# Mutating a minibinder against the Ig-like C1-type domain of Pongo abelii tapasin-related protein

Target sequence: PKVRLSLANEALLPTLICNIAGYYPLDVVVTWTREELGGSPAQVSGASFSSLRQSVAGTYSISSSLTAEPGSAGATYTCQVMHISLEEPLG

Starting 90-residue binder: SSVDIFFVAELLPSGVGYLLLVERDRGRIRARIEVWRAESPRAFERLLREAEREAARSPEGARAWRRFRRLRRRGRSARAMVEAAQAELD

Modelled complex:
């Protein structure tokens, strides 16, 4: 699959959009984590998801969005895609 | 090891600036957002120069920063810069 970032303009802070396209089969997991400086990654519960779309070639796409909330020293957001086509588990 | 890196920064009309550093690979987007309190466009430019020095510590960072500056000079919005940077990296 291809993973691309988009921004949506919001009043004060950007909304991050993680776009996942060109994957098959259908089963995919998309997760967001947020990490503040000096903290640990934590799963984010406020993300939204688009409807599933299917291309004419038969592959699927979906988007997930989240409004960024930086911490006092900044924050890192990670959109992680898990799908059988990306890699095989090593263990 | 094909991790793509790009920068975008913008001073919003509210006076809030931010720097976005994106690292992208096949299954992951990692976006670091730093919010800057820029009391003026001049203060924002000073913060950009500091960020440029940090980015230039690696050839990859320097290249990514040069792309950002080129796109910004063309007057693109933050949204448009994100799309253009990724199109160049694709």
């Amino acid at each position: 699959p291809k993973v691309r970032l988009s921004l949506a303009n919001e009043a004060l802070l950007p909304t991050l959009i993680c776009n996942i396209a060109g994957y098959y089969p259908l089963d995919v997991v998309v997760t967001w984590t947020r990490e503040e400086l000096g903290g640990s990654p934590a799963q984010v519960s406020g993300a939204s998801f688009s409807s599933l779309r299917q291309s004419v070639a038969g592959t699927y796409s979906i988007s997930s969005s989240l409004t960024a909330e930086p911490g006092s020293a900044g924050a890192t957001y990670t959109c992680q895609v898990m799908h059988i086509s990306l890699e095989e588990p090593l263990g | 090891s094909s991790v793509d890196i790009f920068f975008v920064a913008e001073l919003l009309p509210s006076g809030v600036g931010y720097l976005l550093l994106v690292e992208r690979d096949r299954g992951r987007i990692r976006a670091r957002i730093e919010v800057w309190r820029a009391e003026s466009p001049r203060a924002f430019e000073r913060l950009l120069r500091e960020a440029e020095r940090e980015a230039a510590r690696s050839p990859e960072g320097a290249r990514a920063w040069r792309r950002f500056r080129r796109l910004r000079r063309r007057g693109r919005s933050a949204r448009a810069m994100v799309e253009a940077a990724q199109a160049e990296l694709d």

In the starting complex, the binder's third strand pairs with the target backbone along A75 to V81. Binder L20, V22, I29 and V82 cover a hydrophobic stretch formed by target V3, L5 and L7, while binder E83 and D90 make salt bridges to target R4.

All structures and outcomes here are computational predictions, with nothing measured in a lab. Mutations are always in the binder, and each variant is compared with the incumbent, the best design so far.

## R26Y/R30S/E83G

Loop residue R26 has no stable partner, R30 rests on target T76, and E83 pairs with target R4. The variant is predicted to perform like the incumbent, which stays.

Y26 reaches target L86 to P89, S30 meets target T78, and G83 gives up the salt bridge. The gains and losses may cancel, or may each matter little.

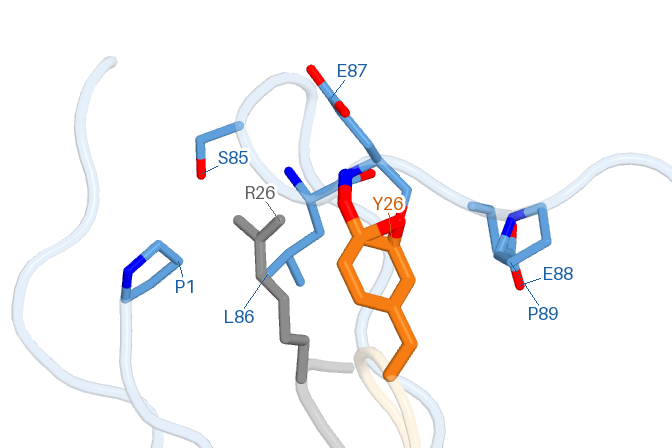
R26Y near target L86 to P89, with the old side chain gray, the new one orange and target residues blue. In every panel, a dashed line is a polar contact in that particular model; a bond that most other predictions lack is treated as absent in the text.

## R32I/I33Y

On strand 3, R32 only grazes the target, while I33 lies against target L16 and A68 and pairs with the A75 backbone. After these mutations, the binder is expected to show a large loss in affinity, and they are dropped.

No reliable binding mode emerges. Tyrosine may be too large or polar for the space around I33, though the two mutations are not separated.

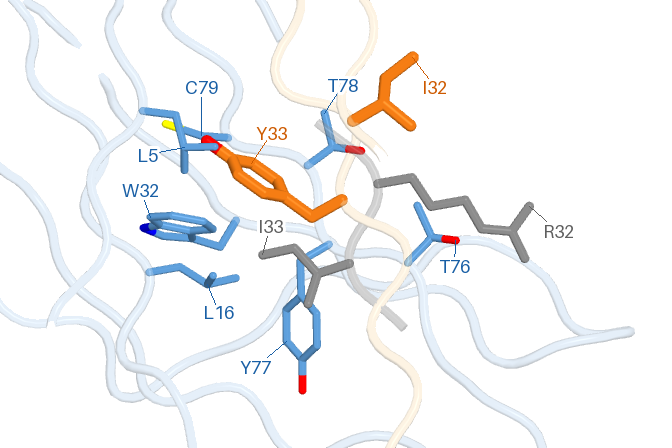
R32I/I33Y near target L16, W32 and Y77, with the old binder overlaid on the new pose.

## A31V/I33A/Q86E

A31 and I33 pair with the backbones of target Y77 and A75, and Q86 on helix 3 contacts target R4 and L5. The call: predicted binding is down, so the incumbent stays.

The strand slides, pairing V31 with target C79 and A33 with target Y77, while E86 preserves the old contacts. Binder L20 loses target L7, which, along with the smaller side chain at 33, may thin the hydrophobic packing.

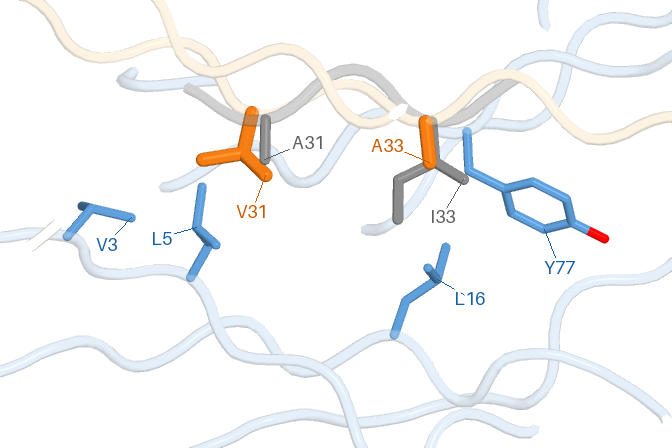
A31V/I33A near target V3, L5, L16 and Y77, with the old binder overlaid on the new pose.

## R28T/A31K/R79F

R28 leans on target T78 and Q80, A31 pairs with target Y77, and R79 skims target L7 and N9. This variant is predicted to underperform the incumbent and is set aside.

The binder docks differently: T28 loses steady contact, K31 reaches target V3 and R4, and the F79 backbone bonds to target E10. Lysine's charge may sit poorly in this largely hydrophobic seam.

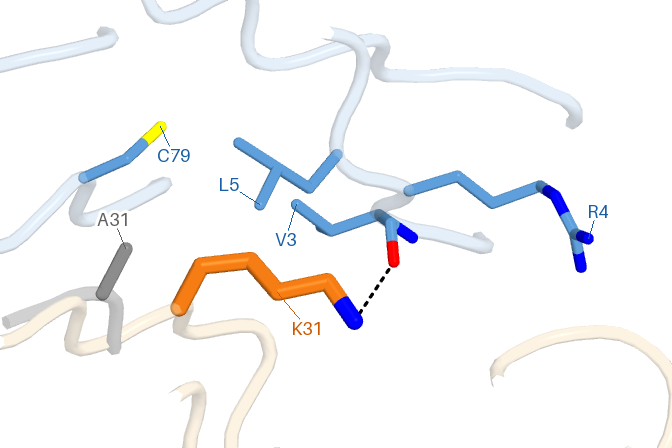
A31K near target V3, R4, L5 and C79, with the old binder overlaid on the new pose.

## F6V/A87D

F6 on strand 1 has no lasting target contact, and A87 on helix 3 just brushes target R4. The modelled result is a loss in affinity, so neither mutation is kept.

D87 gains a salt bridge to target R4, but the binder shifts, and L20 and V22 leave target L7 and L5. The added charge pair apparently cannot make up for that packing.

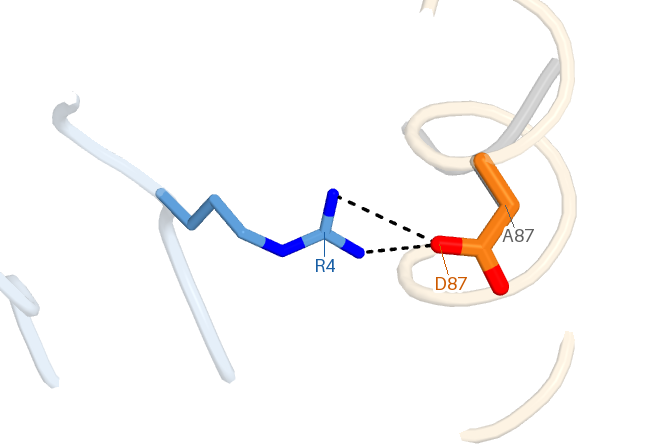
A87D beside target R4.

## I29W/A78Y/V82I

I29 sits against target V3, R4 and L5. On helix 3, A78 grazes target L7 and V82 covers target L5 and L7. Here the computed call is that binding is far down, and the incumbent stays.

The binder has no dependable placement. Enlarging all three side chains plausibly crowds the interface.

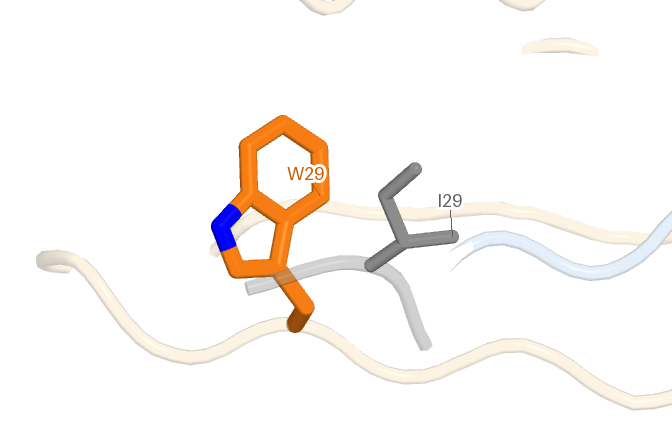
I29W, with the old binder overlaid on the new pose and no target residue near enough to draw.

## V22M/R32S

V22 on strand 2 contacts target L5, while R32 hardly reaches target A73, A75 and T76. The variant is predicted to match the incumbent and is not adopted.

In a shifted pose, M22 only brushes target L5, S32 meets target T78, and binder E10 hydrogen-bonds to target N9. These new contacts may offset the looser packing.

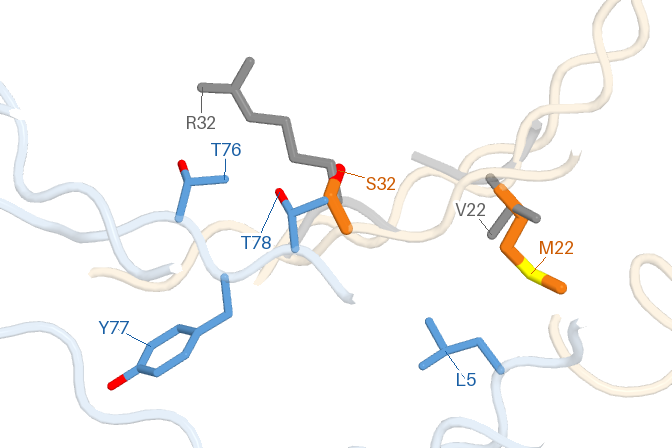
V22M/R32S near target L5 and T76 to T78, with the old binder overlaid on the new pose.

## F6D/L12F/A31Q

F6 lacks a steady partner, binder L12 touches target L12, and A31 pairs with target Y77. Expected affinity is on par with the incumbent, which remains.

The binder adopts a different pose, with F12 on target N9 and A11 and D6 still unengaged. Q31 lies along target V3 to L5 and hydrogen-bonds to their backbone, which may be why a polar side chain is tolerated there.

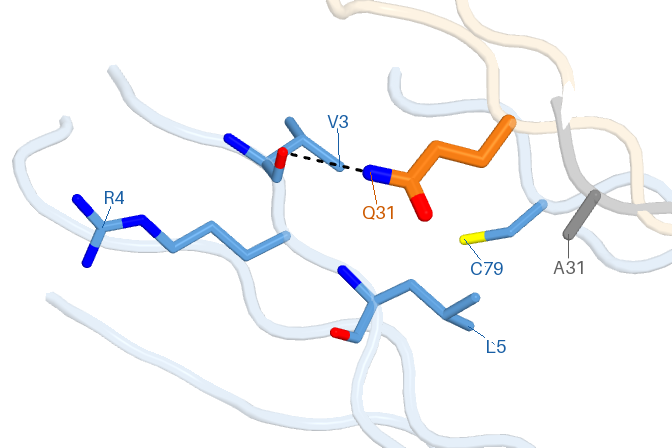
A31Q near target V3, R4, L5 and C79, with the old binder overlaid on the new pose.

## I33Y/D90E

I33 nestles against target L16 and A68, and the terminal D90 pairs with target R4. The call: predicted binding is sharply down, and both mutations are discarded.

The pose shifts, with Y33 reaching target L7, L16 and W32 and E90 retaining the salt bridge. These contacts do not explain the size of the loss, but both variants containing I33Y fare very poorly, which casts suspicion on the tyrosine.

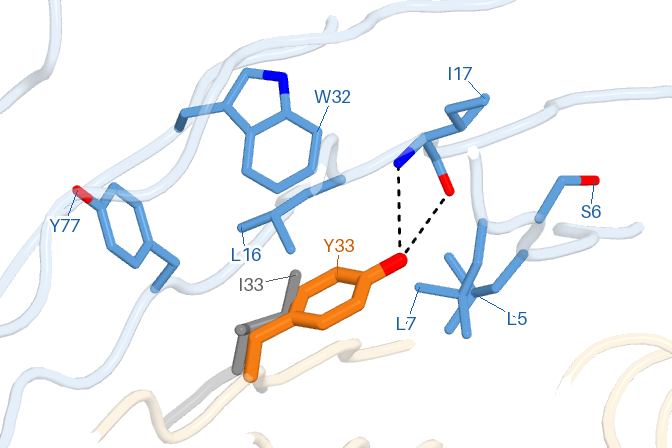
I33Y near target L7, L16, I17 and W32, with the old binder overlaid on the new pose.

## V22F/I29F/R32I

V22 touches target L5, I29 spans target V3 to L5, and R32 is at the fringe of the interface. The binder bearing these mutations is predicted to outperform the incumbent and replaces it.

F22 holds target L5, F29 contacts target V3 and L86, and I32 rests on target T78. The strand slides so that binder A31 pairs with target C79. Similar slides occur in losing variants, so the benefit more likely comes from how these hydrophobic side chains fill the shifted interface.

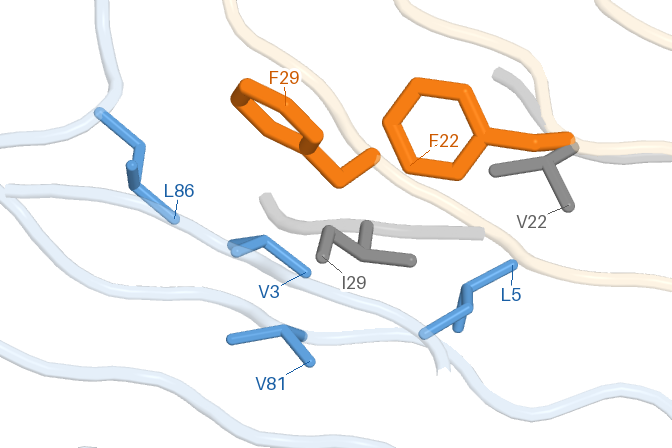
V22F/I29F near target V3, L5, V81 and L86, with the old binder overlaid on the new pose.

## A31I/E34R

In the new incumbent, A31 touches target L5 and pairs with target C79, while E34 skims target A75 and T76. The variant shows a slight gain in predicted affinity, and both mutations carry forward.

I31 keeps the backbone pairing and extends across target V3, R4 and L5, and R34 settles on target T76. Isoleucine suits a strand and plausibly fills the seam better, although R34 may share the credit.

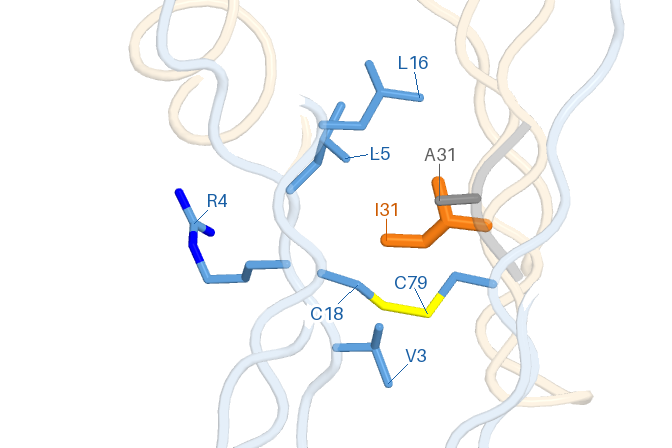
A31I near target V3, R4, L5 and C79.

## Y18W/F29G/W36Y

Y18 on strand 2 lies against target L12, L13, P14 and P70. F29 contacts target P1, V3 and L86, and W36 grazes target P70, A73 and G74. The computed call is that binding is up, making this the incumbent.

W18 covers the same patch with a larger ring, and Y36 meets target G74. G29 bonds through its backbone to target Q80 and V81, while binder G27 and R28 gain a backbone hydrogen bond and a salt bridge, respectively, to target E87. Removing the ring at 29 may let that loop approach.

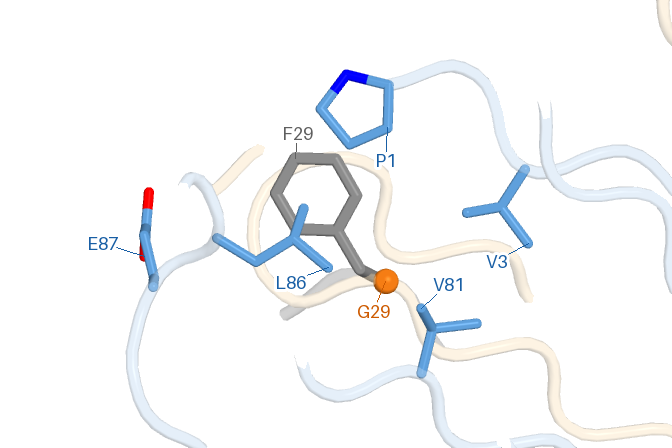
F29G near target P1, V3, V81, L86 and E87.

## V8I/G29I/D90Y

V8 on strand 1 scarcely meets target L7, G29 bonds to target Q80 and V81, and D90 pairs with target R4. This variant is predicted to underperform the incumbent by a wide margin and is dropped.

I8 has no stable contact, I29 presses on target V3 and L86, and Y90 trades the salt bridge for target K2 and V3. Binder W18 also loses target L13 and P14. The lost charge pair, renewed bulk at 29 and disturbed tryptophan packing could all contribute.

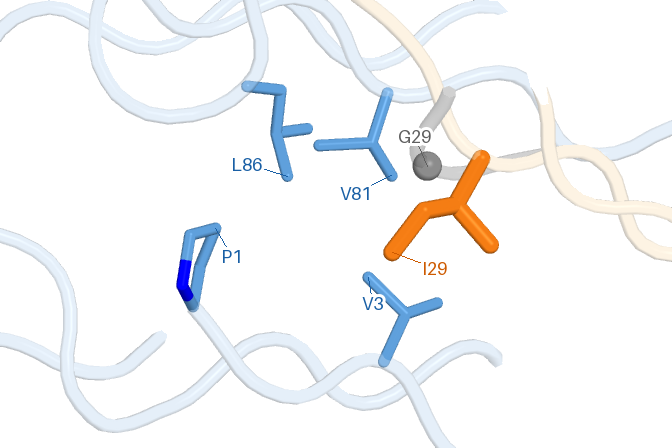
G29I near target P1, V3, V81 and L86.

## R30T/I31A

R30 lies across target T78 and Q80, and I31 covers target V3 to L5. After these mutations, a loss in affinity is expected, so the incumbent stands.

T30 hydrogen-bonds to target Q80, while A31 keeps its backbone pairing but packs against target L5 alone. Binder W18 moves off target L13 and P70. The result fits a useful packing role for I31, though R30T may also matter.

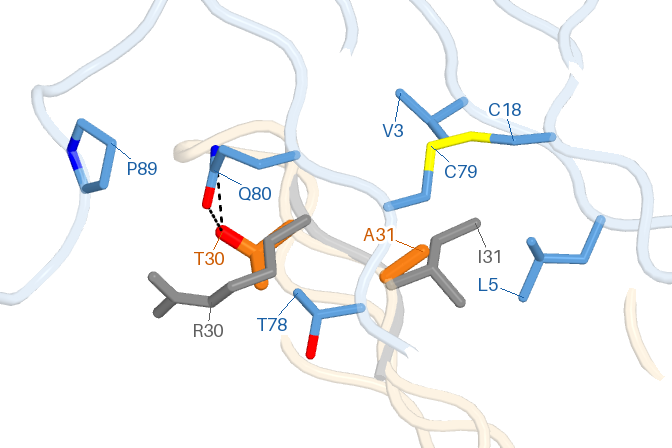
R30T/I31A near target V3, L5, T78, C79 and Q80.

## The best design: Y18W/V22F/I29G/A31I/R32I/E34R/W36Y

This design is predicted to bind far better than the starting binder, and its interface is modelled with confidence.

Final sequence: SSVDIFFVAELLPSGVGWLLLFERDRGRGRIIIRVYRAESPRAFERLLREAEREAARSPEGARAWRRFRRLRRRGRSARAMVEAAQAELD

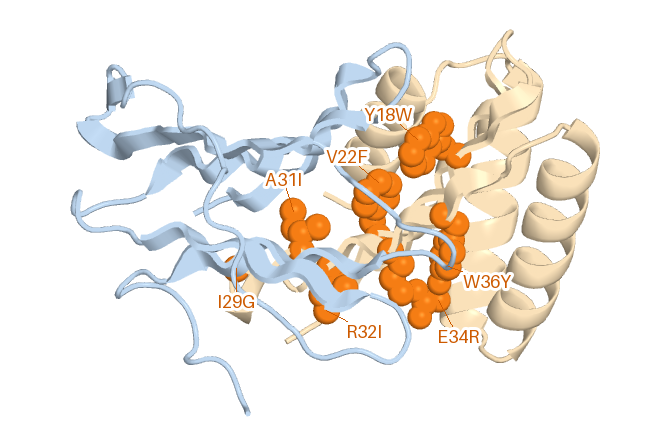
The whole final complex, with the target pale blue, the binder pale orange and side chains that differ from the start as orange spheres.

## What this target wants

The predictions favor a binder strand whose positions 29, 31, 33 and 35 pair with target V81, C79, Y77 and A75. Branched hydrophobic residues suit 31, 33 and 35. Glycine suits 29 in the final setting, where the preceding loop reaches target E87.

They also favor hydrophobic cover for target L5 and L7 from binder L20, F22 and V82, and a large aromatic at 18 against target L12 to P14 and P70. Binder Q86 bonds to the target L5 backbone, and acidic E83 and D90 meet target R4, though one variant loses E83 without a net cost.

The changes to avoid, by these predictions, are tyrosine at 33, simultaneous bulk at 29, 78 and 82, and probably lysine at 31, alanine in place of I31 or I33, or replacement of D90. Because every variant combines mutations, these single-position preferences remain inferences.